Side-chain changes in a minibinder against a bacterial VOC domain-containing protein

The target was a bacterial VOC domain-containing protein.

Target sequence: MKNHLSLYVSNLVASADFYTRFLGVEPVKIKADYAKFELLDSGLVLSLVQNPERVNAGFGHVGFVVESADAVQAWQTQAEQRGVQIALIEQQTRCCYALQDKFWVHDPDGVQWEVYAFHEDSEWNDPEFSSQVVKEQAHAVCCSQ

Starting binder sequence: LSERELQDLMRYLIENPASRLEAFRRLRAMAAEASGGGIDYPAMGRQFVRVVEALEEAERRRQ

The predicted pose of the binder on its target:
Amino acid sequence: MKNHLSLYVSNLVASADFYTRFLGVEPVKIKADYAKFELLDSGLVLSLVQNPERVNAGFGHVGFVVESADAVQAWQTQAEQRGVQIALIEQQTRCCYALQDKFWVHDPDGVQWEVYAFHEDSEWNDPEFSSQVVKEQAHAVCCSQ
Amino acid sequence: LSERELQDLMRYLIENPASRLEAFRRLRAMAAEASGGGIDYPAMGRQFVRVVEALEEAERRRQ
């Protein structure tokens, strides 16, 4: 089984460049207004369709669940080496009543991508997620947004 | 890219028949090399359209 995600993008080459650097693979198909990525290990098929008038990054977020904190760190390091800016890092935090490690990136249209490892359930959240307003840095809000 | 650089790239890709992926790869590398403060993606997007159109026209003429 494979998972399919299709995104409208405002600028195809900008998004294709971003996803090449974030995912560490080149598109398997690219045209003036379209690109497709296939991730063999995760089974994701990602389509990018250039249509500036239909871009919608406000649907929440998408992401990858990975096996461990080491896997989160390895992906983060490789993405940074390929020139991706990390939007936020949350290590060993209790958020959404779960202990997790994760990082976030934002694509050129503001789509939020989460890469996280779930460790265990928690009966509480860390205080900064319980009582804090949204921080100046990108996406400080706990739980799925 | 400058207009001259883009014309040279298109000529090269037509004379050495290239896939759209190869064209994207080369344009991306050239744009990154020229960017001291970041790639001009609006310009790169317009340039990629022109490159793809040139490749498609060249392919049609060979058929």

All structures and binding effects described here were predicted by computation, and none was measured in a laboratory.

The first variant carried F24→L/R25→A. Relative to the starting design, the first incumbent, its predicted affinity was sharply lowered. In binder helix 2, F24 had rested against target V13, A16 and I30, while R25 had formed a salt bridge with target E26. The variant could not be placed reliably on the target. A smaller hydrophobic side chain and a missing charge pair were both plausible causes.

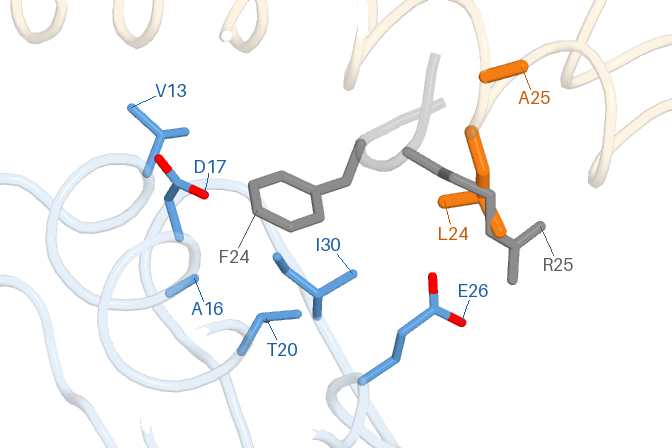
F24→L/R25→A overlaid on the incumbent's pose near target V13, A16, E26 and I30, with old side chains in gray, new ones in orange and target residues in blue. Throughout, dashed lines are the polar contacts of just the one model drawn; a bond that most other predictions lack is treated as absent in the text.

For G45→D/F48→L, computed affinity was far lower than the incumbent's. In binder helix 3, F48 had covered target V13, I30 and A32, and G45 had just grazed V13. No dependable binding arrangement emerged. Leucine may have been too small to span that nonpolar patch, and aspartate may have brought a charge too close to it.

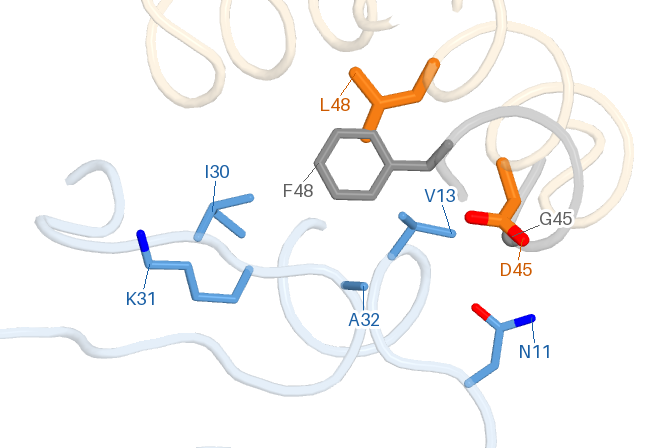
G45→D/F48→L beside target V13, I30 and A32.

When L21→P/I39→M was made, predicted binding went down steeply. Binder L21 had leaned on target I30, while I39, in a loop, had only brushed target D17. The variant's position on the target was uncertain. Proline lacks the backbone hydrogen that a helix needs and may have distorted helix 2, although its effect was not isolated.

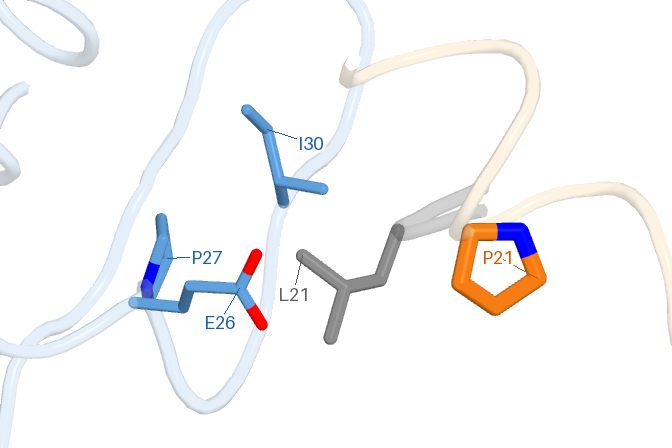
L21→P overlaid on the incumbent's pose near target E26, P27 and I30.

According to the structural model, R28→E/V52→R greatly decreased binding. Binder R28 had formed a salt bridge with target D17, despite the like charge of target R21 nearby, and binder V52 had skimmed target A32. There was no trustworthy complex to inspect, but glutamate would be expected to repel D17, and the bulky new arginine may have fitted poorly beside A32.

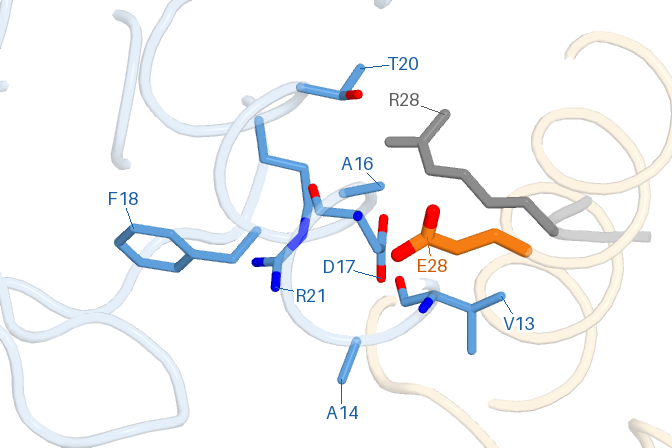
R28→E overlaid on the incumbent's pose near target D17 and R21.

Incorporating R25→L/I39→L/P42→E/V52→F was predicted to reduce affinity severely. Binder L25 could not keep the salt bridge to target E26, L39 made no lasting contact, and E42 stayed at the fringe of target N11. Binder F52 reached target I30 and binder L21 met E26, while binder R20 lost its contact with target K31. The new nonpolar contacts may have been a poor exchange for the charge pair.

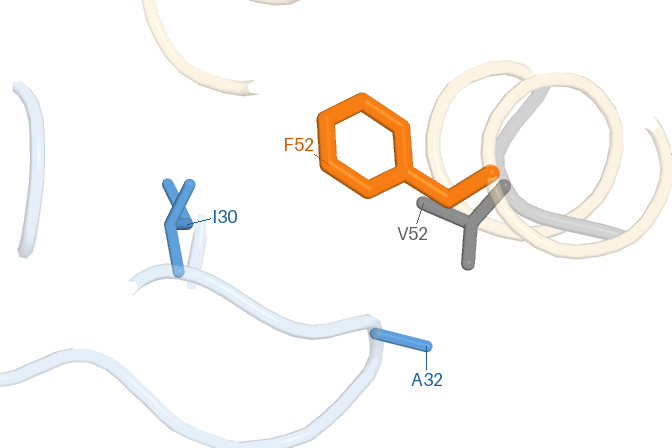
V52→F beside target I30 and A32.

The P42→D variant gained predicted affinity and became the incumbent. Proline and aspartate alike made only glancing contact with target N11, so the contacts did not explain the gain. One possibility lay within the binder: position 42 sat near the start of helix 3, where a negative charge often stabilizes a helix.

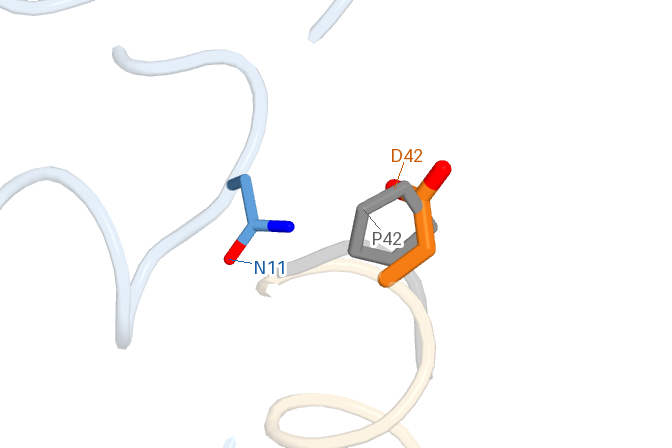
P42→D beside target N11.

Next came R25→Q/Y41→D. Relative to the incumbent, now carrying D42, modelled affinity was greatly lowered. Binder Y41 had lain across target V13, A14 and D17, with a hydrogen bond to D17 and a backbone hydrogen bond to target N11. The variant had no convincing placement. Aspartate probably sacrificed the ring's coverage and set an acid near D17, while glutamine removed the charge that had paired with target E26.

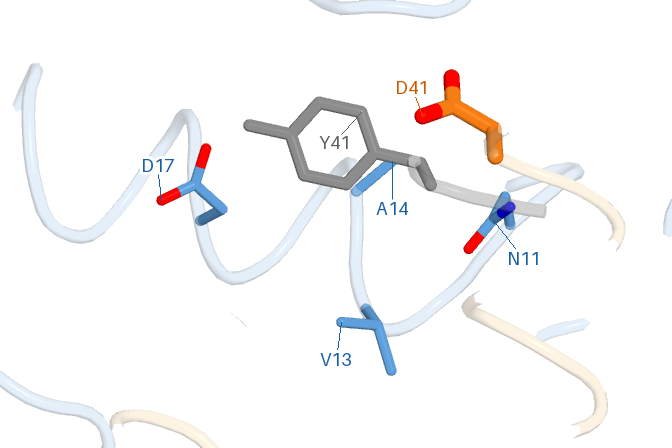
Y41→D beside target N11, V13, A14 and D17.

With D42→L, predicted affinity was lower than the incumbent's, and D42 stayed. Leucine brushed target N11 just as aspartate had, so the contacts again offered no explanation. The result fitted the idea that aspartate helped at the start of the binder helix.

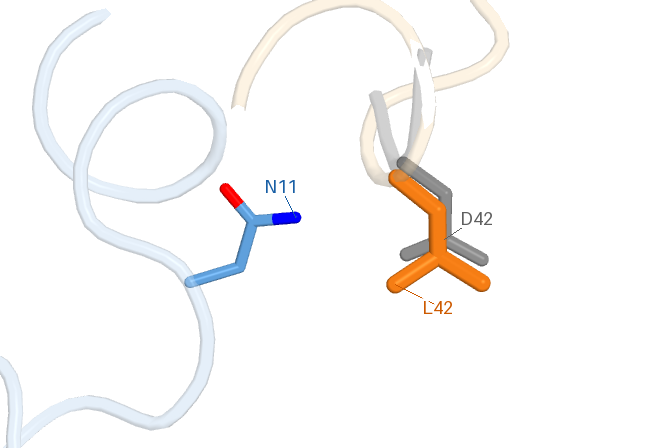
D42→L beside target N11.

When R20→K/R28→M was introduced, computed binding went down. Binder K20 kept its predecessor's contact with target I30 but no longer lay against the positively charged target K31. Binder M28 still touched target D17, but gave up the salt bridge and a contact with target T20. Losing that bridge probably outweighed any relief from repulsion by target K31 and R21.

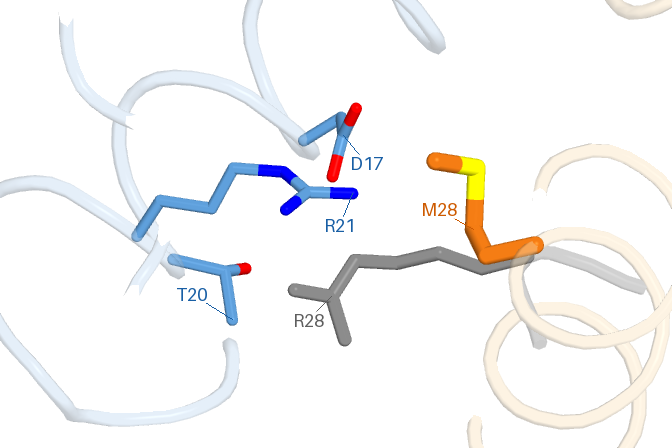
R28→M beside target D17, T20 and R21.

In the model, P17→R/R20→N increased binding, and both changes were carried forward. Binder position 17, in a loop, had no persistent target contact before or after. In helix 2, N20 stayed against target I30 and added a hydrogen bond to its backbone, while removing a positive charge from beside target K31. Binder F24 also gained contact with target D17, and binder L21 lost I30. The new bond and reduced repulsion offered a likely explanation, but neither change was tested alone.

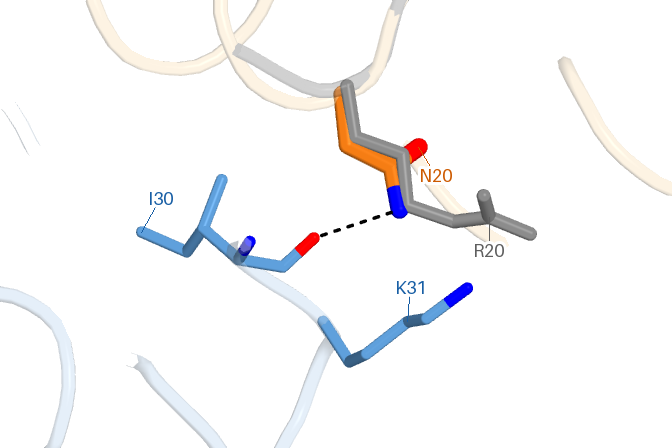
R20→N beside target I30 and K31.

Incorporating Y41→R reduced predicted affinity. The arginine retained the backbone hydrogen bond to target N11 and the contact with A14, and reached target P108, bonding to its backbone. However, it abandoned tyrosine's contacts with target V13 and D17, including the hydrogen bond to D17. Binder R25 and M44 settled against target E26 and D17 respectively, while binder F48 lost target A32. These gains apparently could not replace a ring that supplied both a flat surface and a polar tip.

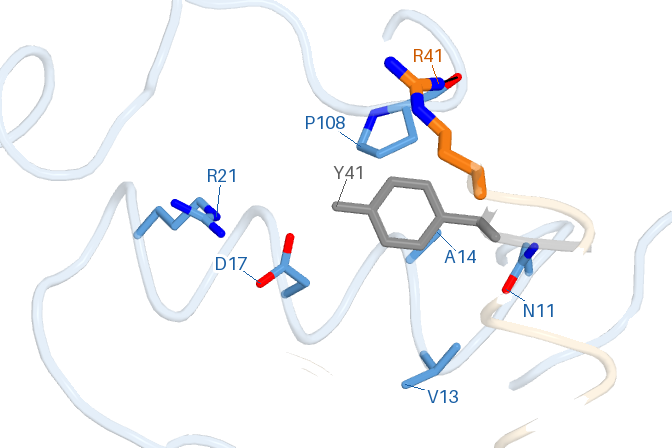
Y41→R beside target N11, V13, A14, D17 and P108.

The G45→Q variant kept about the same predicted affinity, and the incumbent was retained. Where glycine had scarcely reached target V13, glutamine lay against target N11 and hydrogen-bonded to the backbone of target L12. The cost of ordering a flexible side chain and stripping away its water may have cancelled the benefit.

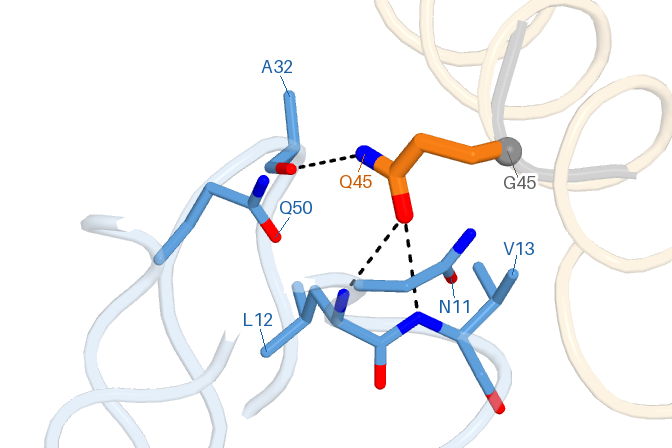
G45→Q beside target N11, L12 and V13.

Another variant combined N20→H/F24→L/R25→Q/F48→M. Relative to the incumbent, its computed affinity was much lower. Binder H20 preserved the bond to the backbone of target I30. Binder Q25 traded the salt bridge with target E26 for a hydrogen bond, and binder R28 picked up a bridge to E26. Nonpolar coverage, however, shrank: L24 touched only target I30, and M48 only target V13. With polar contacts largely preserved, losing the aromatic rings seemed the likeliest cause.

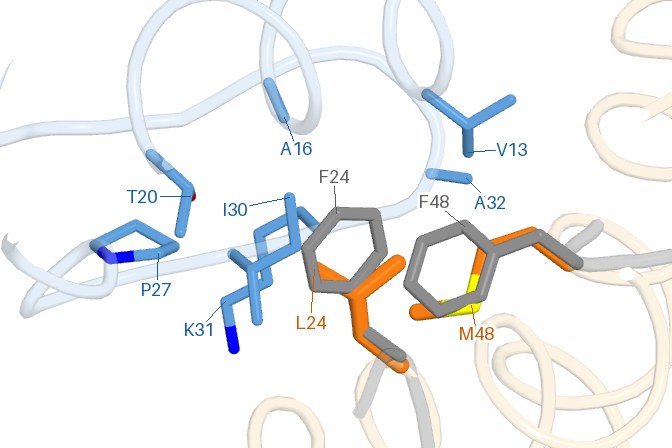
F24→L/F48→M beside target V13, A16, I30 and A32.

For F24→W/R28→F/I39→L/M44→R, predicted affinity fell far below the incumbent's. No reliable complex was obtained, so only the old contacts offered clues. Tryptophan may have crowded the space F24 had filled, phenylalanine could not replace the salt bridge to target D17, and arginine put a charge where binder M44 had met the nonpolar target V13.

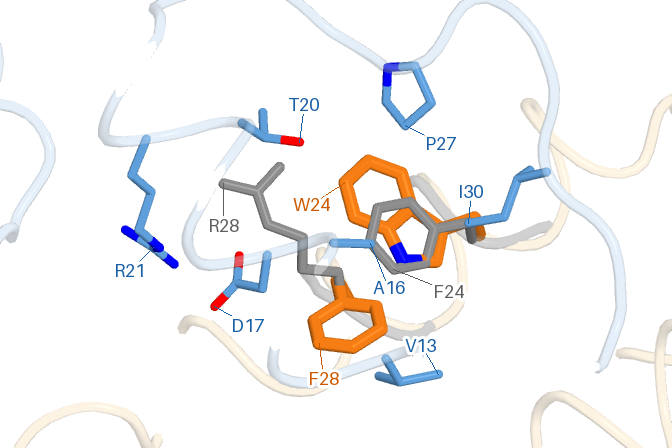
F24→W/R28→F beside target V13, A16, D17, R21 and I30.

When R28→Q/Y41→D/M44→W/F48→Y was made, modelled binding dropped a long way. Some contacts grew: binder W44 touched target V13 and D17, Y48 added target L12 and K31 with a hydrogen bond to the K31 backbone, and binder V52 settled on target A32. But binder Q28 offered D17 only a hydrogen bond, and D41 retained only the backbone bond to target N11. The extra aromatic surface apparently did not compensate for the losses around D17.

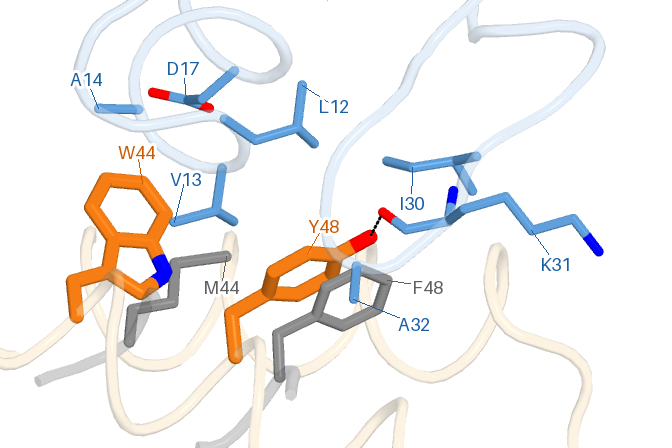
M44→W/F48→Y beside target L12, V13, D17, I30, K31 and A32.

According to the structural model, Q7→L/G38→R/G45→Q/V49→A increased binding, and this variant became the incumbent. Binder positions 7, in helix 1, and 38, in a loop, remained without stable target contacts, and A49 grazed target A32 as valine had. Binder Q45 now hydrogen-bonded to target N11 and Q50, and the unchanged binder E56 gained a salt bridge with target K31. Because G45→Q alone had made little difference, the gain seemed to require at least one of its companions, perhaps through a small shift of helix 3.

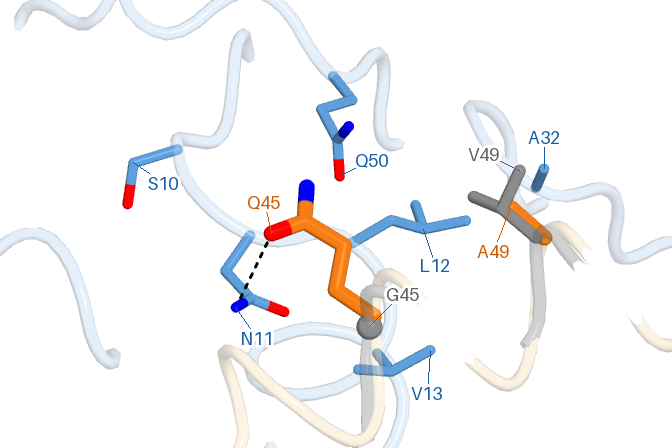
G45→Q/V49→A beside target N11, A32 and Q50.

Incorporating F48→E was predicted to reduce affinity drastically. Glutamate kept contact with target V13 but lost I30 and A32, and a new bond from binder Q45 to the backbone of target L12 did not make up for it. This single change supported what the combined ones had suggested: the patch favored a broad hydrophobic side chain.

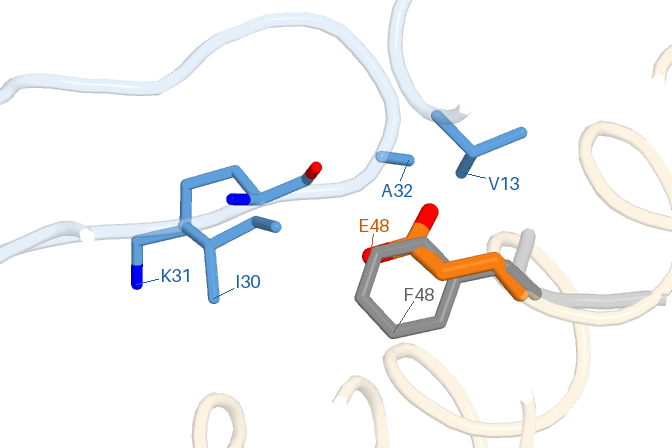
F48→E beside target V13, I30 and A32.

The best design overall carried Q7→L/P17→R/R20→N/G38→R/P42→D/G45→Q/V49→A. It was predicted to bind far better than the starting design, and its interface was modelled with confidence.

Final binder sequence: LSERELLDLMRYLIENRASNLEAFRRLRAMAAEASGGRIDYDAMQRQFARVVEALEEAERRRQ

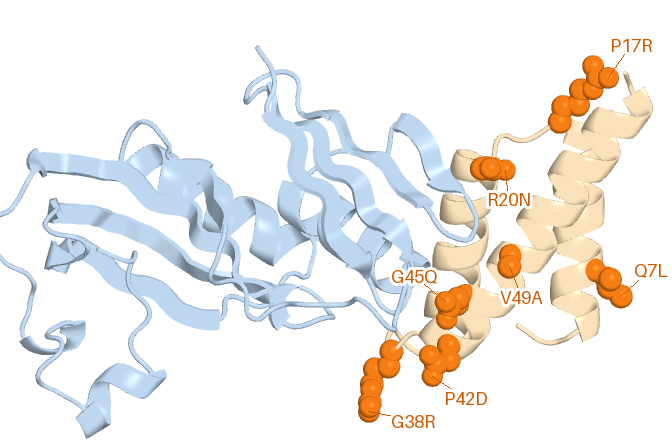
The whole final complex, with the target in pale blue, the binder in pale orange and side chains that differ from the start as orange spheres.

The predictions favored a binder that covered target V13, A16, I30 and A32 with phenylalanines at positions 24 and 48, supported by the nonpolar M44. They favored tyrosine at binder position 41, lying over target V13 and A14 and bonding to D17, and arginines at 25 and 28, paired with target E26 and D17. The evidence was most direct for Y41 and F48, since the others were changed only in combination.

Around that core, the predictions favored polar binder residues: aspartate at 42 and, alongside their accompanying changes, asparagine at 20 facing the backbone of target I30 and glutamine at 45 facing target N11 and Q50, with E56 pairing with target K31. They argued against replacing the aromatic rings with smaller or charged side chains, removing the salt bridges, placing acids near target D17 or putting proline within helix 2. Added contacts elsewhere did not rescue variants that gave up these core interactions.